Scientist: How does a binder grip a site where greasy side chains on a helical surface lie beside polar and charged groups? The target is a DUF1659 domain-containing protein from Bacillaceae, and the binder is a nanobody.

The target sequence is MANLEHKHAVLKLYFEGEVTEDGKMRTKSKSYRNLRANVTADQLETVAVSLSSFSDSVYIGAEKIETMQVI

The starting nanobody is EVQLVESGGGLVQPGGSLRLSCAASGGTLSDYIMGWFRQAPGKEREFVAAIDGSDGRTAYADSVKGRFTISADNSKNTAYLQMNSLKPEDTAVYYCAKISLDAPGDWGQGTLVTVSS

Structure prediction before any mutation:
């Protein structure tokens, strides 16, 4: 019987970056490693908003990137 | 592992001031980012202020900038939120929390601040 096991997770924050010559906005990101496996959405939002508050750049949003291993 | 206890809430009139405390035990406050959050009845919990214990950087929600000041006293292992020029919309339960990726967001009971004439 196959199973999925947590391997690691990253919290990635996205911010507005530079505007290109054709008027499109780039995004910038900052990654925070060692995110715990059982973090809830409310906990993630709390951490993301708090960490984003230290940046002068405009915060766009966050992603949880989880790597699972099939075993 | 780190235990945080909020105190200092109470009833004040508009324009008044209060100082909230967040006492830490089981860990050293300067090793963590500490945040203040608040929740008014019927609303979502919202970010108020944060301090990075390692370098002293601070950040504030737009709604409190210029009126609230977050600080830390490492000798007492305690963070503070000085709230000035209080308004009725500041009425909420205020929570302090350690901001971390490995144990985020365990909320305590909080401390109630009521701003009313």
């Amino acid at each position: 019987m196959a199973n999925l096991e947590h391997k690691h997770a990253v919290l990635k924050l996205y911010f507005e970056g530079e505007v290109t010559e054709d008027g499109k906005m780039r995004t910038k990101s900052k990654s925070y490693r060692n995110l715990r496996a059982n973090v809830t959405a409310d906990q993630l939002e709390t951490v993301a908003v708090s960490l984003s508050s230290f940046s002068d750049s405009v915060y766009i949003g966050a992603e949880k990137i989880e790597t699972m291993q099939v075993i | 592992e780190v235990q945080l206890v909020e105190s200092g809430g109470g009833l004040v009139q508009p324009g008044g001031s209060l100082r909230l405390s967040c006492a830490a035990s089981g860990g050293t406050l300067s090793d963590y980012i500490m945040g203040w959050f608040r929740q008014a009845p019927g609303k979502e919990r919202e970010f108020v202020a944060a301090i990075d214990g390692s370098d002293g950087r601070t950040a504030y929600a737009d709604s409190v900038k210029g009126r609230f000041t977050i600080s830390a006293d490492n000798s007492k292992n305690t963070a503070y939120l000085q709230m000035n020029s209080l308004k009725p919309e500041d009425t909420a339960v205020y929570y302090c929390a350690k901001i971390s990726l490995d144990a985020p967001g365990d909320w305590g009971q909080g401390t109630l601040v009521t701003v009313s004439s």

Colleague: It has to cover the nonpolar surface without burying charges that lack partners. All structures and outcomes here are computed predictions, with no binding measurements behind them. Numbering runs sequentially along each chain, not by an antibody scheme.

At the start, binder Ile33 in CDR1 and Ala50, Asp52, Arg57 and Ala59 in CDR2 surround target Phe54. Framework Phe37, Phe47 and Trp107 cover the helical stretch from target Thr46 to Ser53. CDR3 contributes Ile99, Leu101 and Pro104. Each mutant is compared with the reference, meaning the best design so far.

Scientist: Should I expect changing binder arginine 57 to tryptophan to boost binding?

Colleague: No, expect a large decline. Arg57 lies against target Phe54, whereas the mutant cannot be placed reliably. Perhaps a rigid indole does not fit where a flexible chain does.

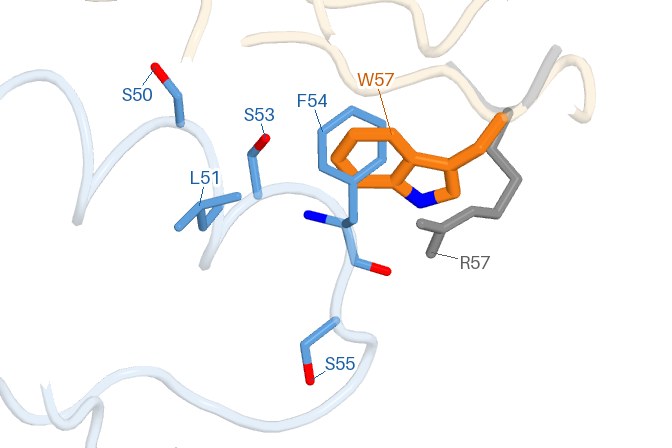
Arginine 57 to tryptophan, overlaid on the earlier pose, with the old side chain gray, the new one orange and target residues, including Ser53 and Phe54, blue. In every panel, a dashed line is a polar contact in that particular model; some don't hold up in repeat predictions, and the text doesn't count them.

Scientist: Is the mutant with aspartate 52 to proline and proline 104 to arginine worth pursuing?

Colleague: No, it is predicted to bind far worse. In the reference, Asp52 meets target Phe54, and Pro104 meets target Val39 and Gln43. No dependable complex emerges for the mutant. Proline may distort CDR2, or arginine may be repelled by target Arg36.

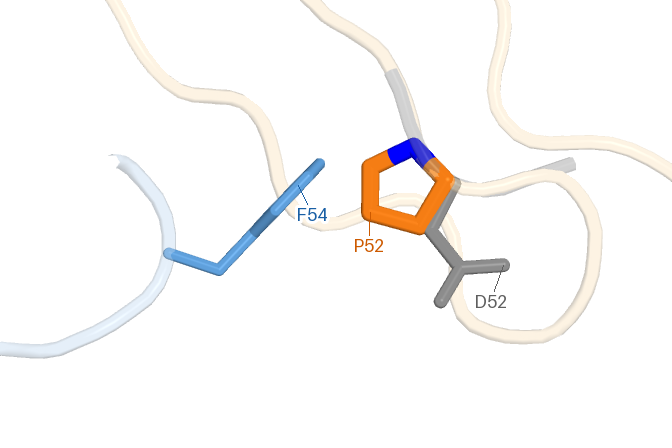
Aspartate 52 to proline, overlaid on the earlier pose beside target Phe54.

Scientist: How does aspartate 102 to threonine alter the interaction?

Colleague: The predicted interaction is enhanced, and this mutant becomes the reference. In CDR3, Asp102 only grazes target Arg36, while Thr102 rests against target Asn34. A neutral, branched side chain may fit this target loop better than a charge that hardly engages its partner.

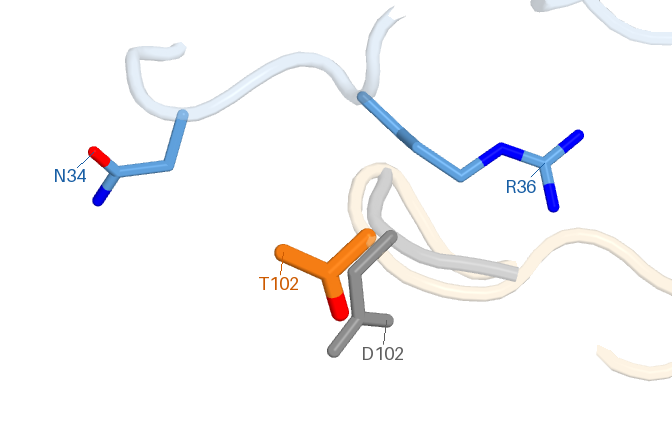
Aspartate 102 to threonine, with target Asn34 and Arg36.

Scientist: Do serine 100 to glycine, leucine 101 to isoleucine and proline 104 to phenylalanine together gain affinity?

Colleague: No, predicted affinity falls sharply. In the reference, Leu101 nestles among target Leu11, Tyr32, Leu35 and Val47, and its backbone hydrogen-bonds to that of target Arg36. Ser100 brushes target Val47, and Pro104 meets target Arg36, Val39 and Gln43. The mutant's placement is uncertain, so added flexibility, altered branching and extra bulk all remain possible causes.

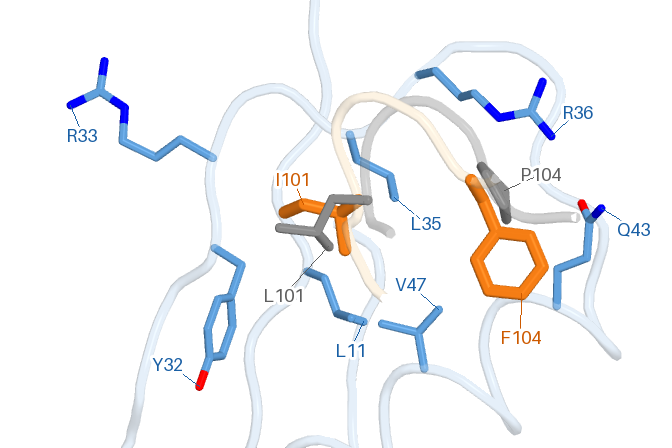
Leucine 101 to isoleucine and proline 104 to phenylalanine, with target Leu11, Tyr32, Arg36 and Gln43.

Scientist: Suppose serine 100 to aspartate and proline 104 to tyrosine are present. Is this a poorer binder?

Colleague: Yes, a poorer one in the prediction. The contacts of Ser100 and Pro104 give way to an arrangement too uncertain to interpret. A carboxylate near target Val47 could be costly, but its effect cannot be separated from the tyrosine's.

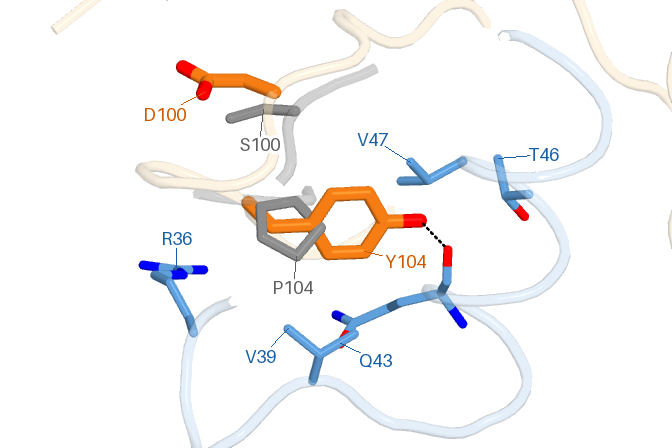
Serine 100 to aspartate and proline 104 to tyrosine, with target Arg36, Gln43 and Val47.

Scientist: Is proline 104 to tyrosine with aspartate 106 to glutamate worth synthesizing for tighter binding?

Colleague: No, it is expected to bind worse. Tyr104 keeps target Arg36 and Gln43 but loses Val39. Glu106 lacks the aspartate's faint contact with target Gln43, and binder Leu101 loses target Val47. This suggests that CDR3 sits less snugly on the nonpolar surface.

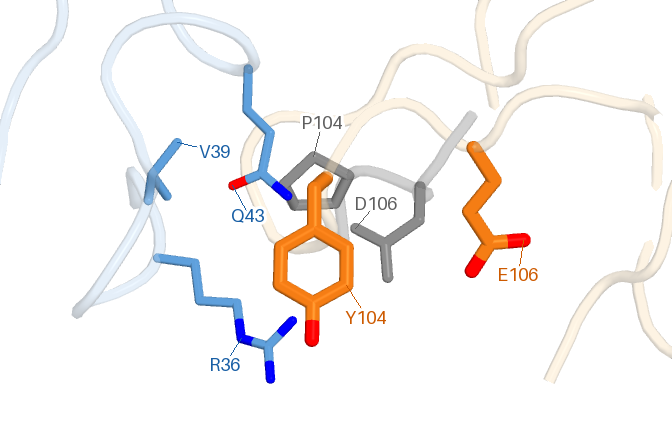
Proline 104 to tyrosine and aspartate 106 to glutamate, with target Arg36, Val39 and Gln43.

Scientist: Should I expect a boost from isoleucine 33 to leucine, arginine 57 to glutamate and leucine 101 to phenylalanine?

Colleague: No, expect a steep decline. Ile33 and Arg57 both flank target Phe54, while Leu101 occupies the patch around target Leu35. Both regions change at once and no trustworthy binding mode remains, so no single mutation can be blamed.

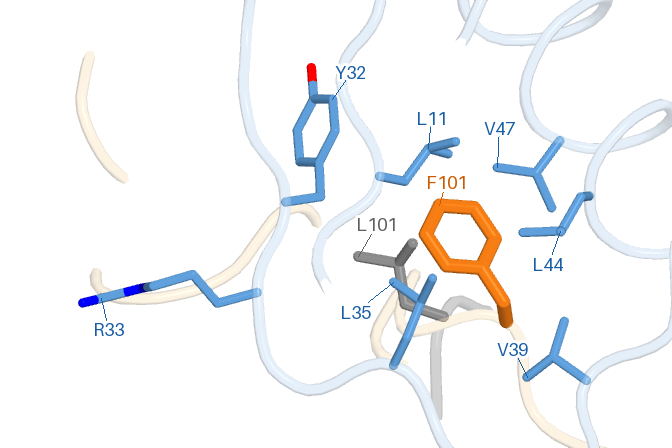
Leucine 101 to phenylalanine, with target Leu11, Tyr32, Leu35 and Val47.

Scientist: Is leucine 101 to valine with proline 104 to alanine worth pursuing?

Colleague: No, its modelled binding is worse. Val101 retains target Leu11, Tyr32, Leu35 and the backbone bond, but no longer reaches Val47. Ala104 keeps target Val39 and gains a backbone hydrogen bond to Arg36, yet loses Gln43. The new bond apparently does not repay the lost packing.

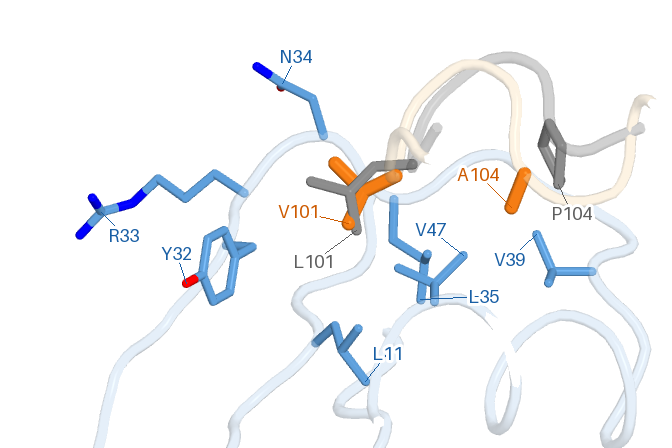
Leucine 101 to valine and proline 104 to alanine, with target Leu11, Leu35, Val39 and Val47.

Scientist: How do proline 104 to serine and aspartate 106 to arginine alter the interaction?

Colleague: The computed interaction is greatly diminished. Both original residues touch target Gln43, the aspartate only lightly, and the mutant has no well-defined docking. Serine may loosen the loop and remove nonpolar contact, while the charge reversal could add its own penalty.

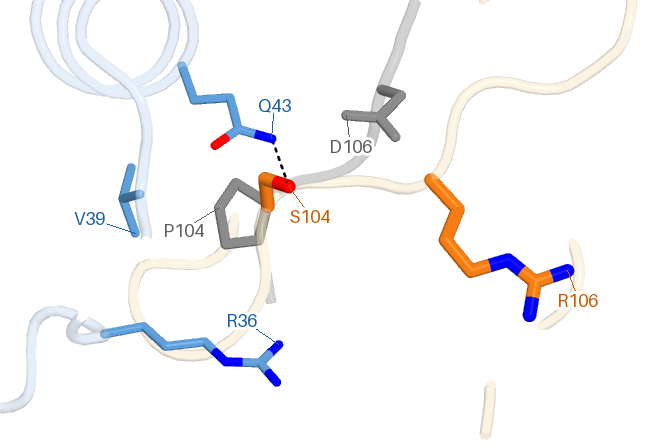
Proline 104 to serine and aspartate 106 to arginine, with target Arg36, Val39 and Gln43.

Scientist: Is leucine 101 to phenylalanine alone a gain-of-affinity mutation?

Colleague: No, it greatly reduces predicted affinity. Leucine's fit among target Leu11, Tyr32, Leu35 and Val47 has no convincing counterpart in the mutant. Since phenylalanine is also hydrophobic, I infer that this patch selects for size and shape as well.

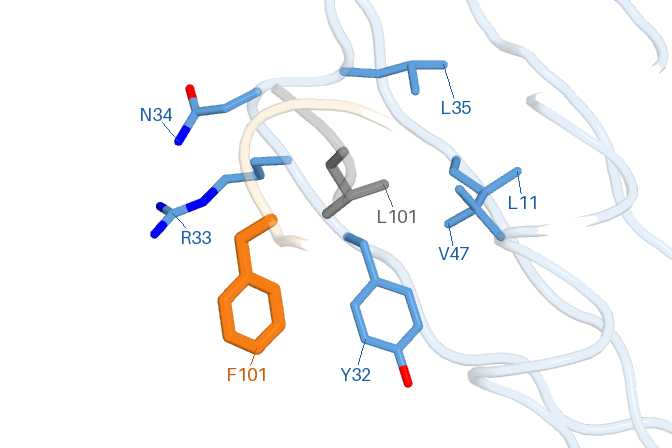
Leucine 101 to phenylalanine, overlaid on the earlier pose with target Leu11, Tyr32, Leu35 and Val47.

Scientist: Suppose isoleucine 51 to proline is present. Does the binder become poorer?

Colleague: Yes, it is predicted to be much poorer. Ile51 only skims target Phe54, so that contact hardly explains why the mutant finds no clear position. Proline removes a backbone hydrogen-bond donor and may disturb the structure supporting binder Ala50 and Asp52.

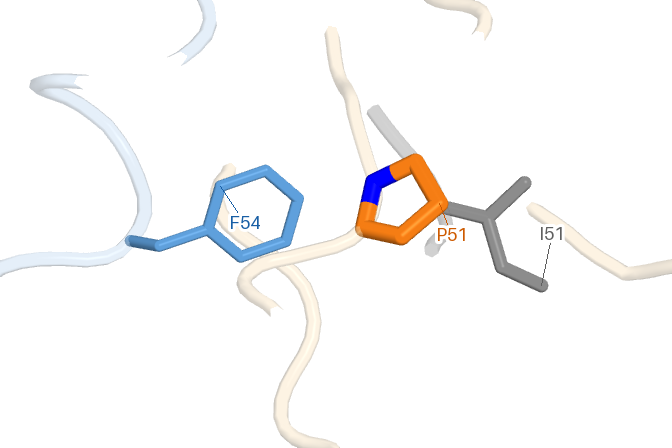
Isoleucine 51 to proline, overlaid on the earlier pose near target Phe54.

Scientist: Is alanine 59 to glycine with proline 104 to leucine worth synthesizing?

Colleague: Yes, likely so: predicted binding improves, and both mutations join Thr102 in the reference. Gly59 touches target Ser53 and Phe54 more lightly than alanine does. Leu104 keeps target Val39 and Gln43 and exchanges Arg36 for Val47, which binder Leu101 gives up. Leucine's nonpolar reach may suit these valines, though neither mutation is seen alone.

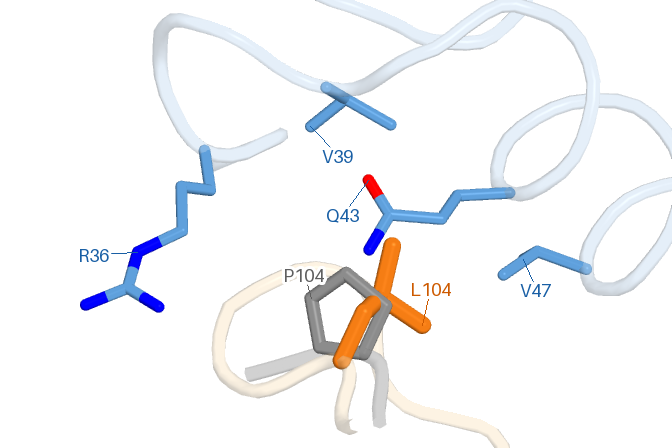
Proline 104 to leucine, with target Arg36, Val39, Gln43 and Val47.

Scientist: Should I expect leucine 29 to isoleucine to boost binding?

Colleague: No, expect essentially no change. Neither side chain at this CDR1 position makes lasting contact with the target. Binder Leu104 loses target Val39 without evident cost, and the reference stays.

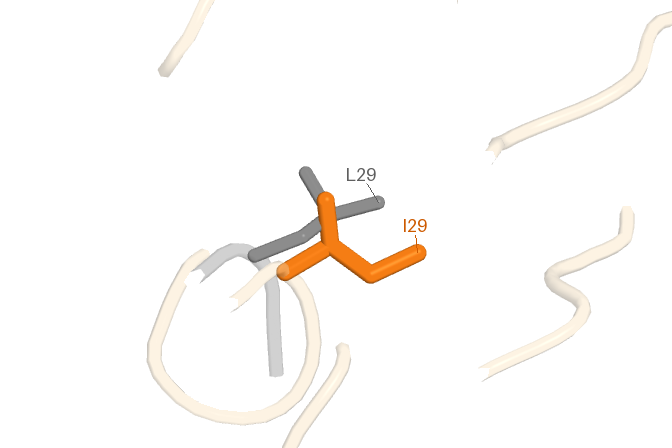
Leucine 29 to isoleucine, with no target residue close enough to show.

Scientist: Is threonine 58 to isoleucine worth pursuing?

Colleague: Not for binding, which is predicted to stay about the same. Either residue at this CDR2 position makes only glancing contact with target Ser53 and Phe54, so the added hydrophobicity probably goes unused. The reference is unchanged.

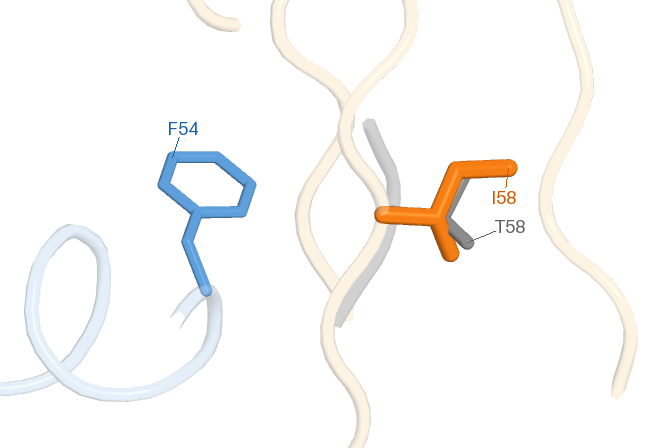
Threonine 58 to isoleucine, near target Phe54.

Scientist: How does combining leucine 29 to isoleucine, tyrosine 32 to aspartate and threonine 58 to isoleucine alter the interaction?

Colleague: The modelled interaction is enhanced, and all three enter the reference. The contacts do not explain it: binder positions 29 and 32 have no persistent target partner before or after, and 58 still just brushes target Ser53 and Phe54. The two isoleucine mutations are individually neutral, which points to either Asp32 or the combination.

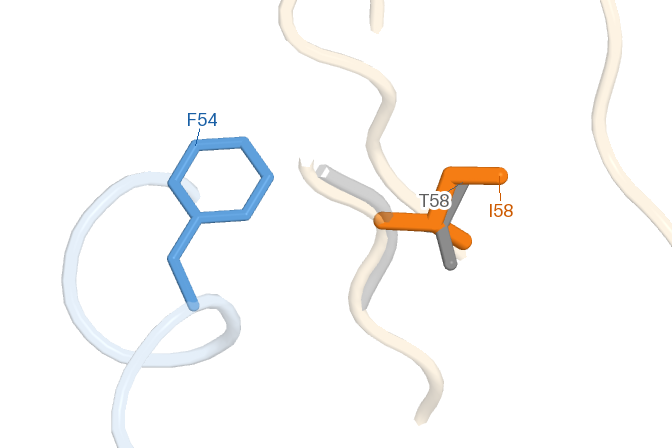
Threonine 58 to isoleucine in the combined mutant, beside target Phe54.

Scientist: Do methionine 34 to isoleucine and glycine 53 to leucine gain affinity?

Colleague: No, predicted affinity is about unchanged, and neither is kept. These binder positions, in CDR1 and CDR2, do not consistently engage the target in either form, so the new side chains presumably cover nothing more of it.

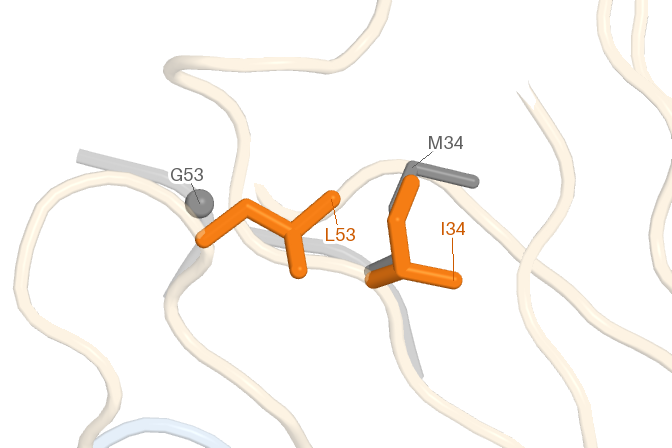
Methionine 34 to isoleucine and glycine 53 to leucine, with no target residue near enough to draw.

Scientist: Suppose we have isoleucine 51 to asparagine, leucine 101 to glutamate and leucine 104 to aspartate. Is that a poorer binder?

Colleague: Yes, far poorer by prediction, with no credible bound arrangement. In the reference, Ile51 grazes target Phe54, Leu101 covers target Leu11, Tyr32 and Leu35, and Leu104 meets target Val39 and Gln43. Carboxylates replacing those leucines would have to shed water against a largely nonpolar surface, a plausible penalty, although Asn51 may also contribute.

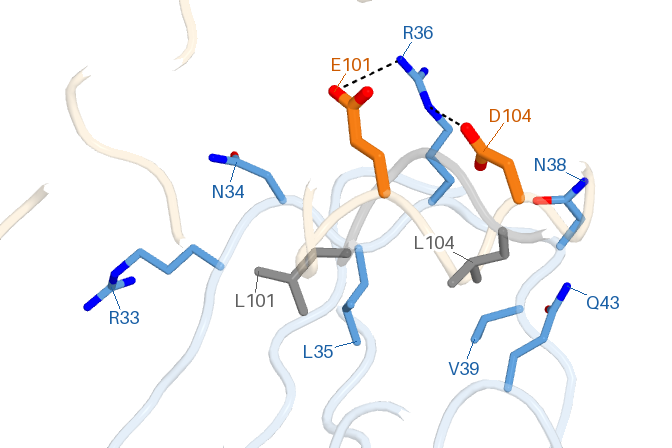
Leucine 101 to glutamate and leucine 104 to aspartate, with target Leu35, Arg36, Val39 and Gln43.

Scientist: For tighter binding, is a mutant with isoleucine 58 to threonine, glycine 59 to alanine and leucine 104 to aspartate worth synthesizing?

Colleague: No, it is expected to bind far worse. Thr58 keeps only a light touch on target Phe54, Ala59 regains fuller contact with target Ser53 and Phe54, and binder Arg57 no longer sits near the like charge of target Lys30. But Asp104 loses target Val39 and Gln43 and scarcely reaches Arg36. As the other mutations restore earlier residues, aspartate is the likeliest cause, though it is not isolated.

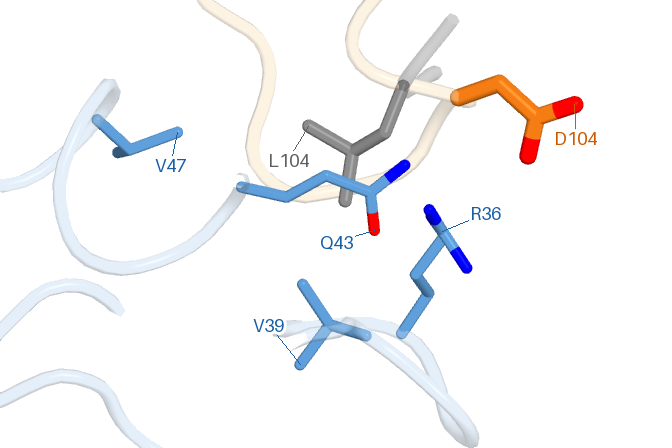
Leucine 104 to aspartate, with target Arg36, Val39, Gln43 and Val47.

Scientist: Should I expect methionine 34 to isoleucine alone to boost binding?

Colleague: No, expect about the same binding. Neither residue holds a stable contact with the target, consistent with the neutral result alongside Leu53. The reference stands.

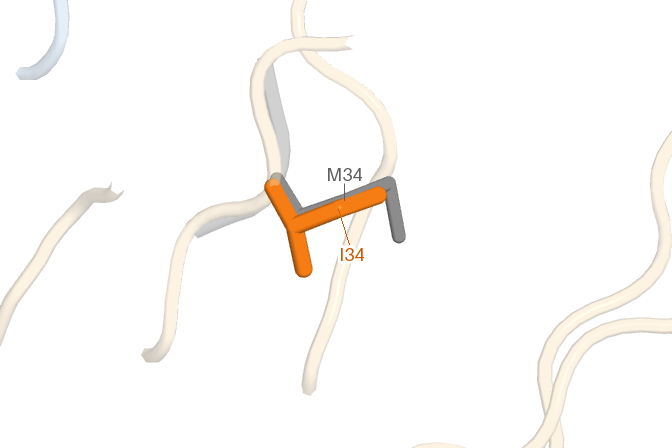
Methionine 34 to isoleucine, with no target residue within drawing range.

Scientist: Which design is best overall?

Colleague: The one carrying Ile29, Asp32, Ile58, Gly59, Thr102 and Leu104. It is predicted to bind far better than the starting nanobody, with moderate confidence in the interface.

Its sequence is EVQLVESGGGLVQPGGSLRLSCAASGGTISDDIMGWFRQAPGKEREFVAAIDGSDGRIGYADSVKGRFTISADNSKNTAYLQMNSLKPEDTAVYYCAKISLTALGDWGQGTLVTVSS

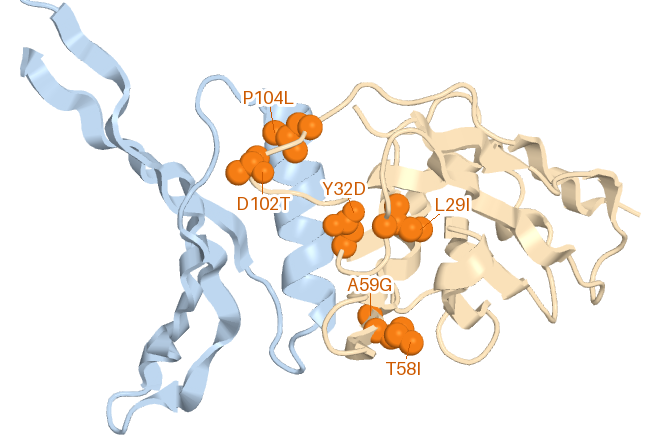
The whole final complex, with the target pale blue, the binder pale orange and side chains that differ from the start as orange spheres.

Scientist: What does this target want from a binder?

Colleague: The predictions favor aliphatic side chains of suitable shape in CDR3. Binder Leu101 fits against target Leu11, Tyr32 and Leu35 while pairing its backbone with Arg36. Leu104 covers target Val39 and Gln43, and Ile99 meets target Val47 and Ser50. At 102, neutral threonine is preferred to aspartate, and in the final model it makes a backbone hydrogen bond to target Arg36.

Binder Ile33, Ala50, Asp52 and Arg57 enclose target Phe54. Framework Phe37, Phe47 and Trp107 line the helical surface, and target Asp42 takes a salt bridge from Arg45 and a hydrogen bond from Trp107. These framework residues and Ile99 are never varied, so their importance is inferred from contacts alone.

The clearest things to avoid are phenylalanine at 101, tryptophan at 57 and proline at 51. Combined mutants also argue, less directly, against charge at 101 or 104 and against aromatic or very small residues at 104. Added hydrophobicity alone brings no predicted gain at the rim; the predictions favor it where its shape matches the target's nonpolar patches.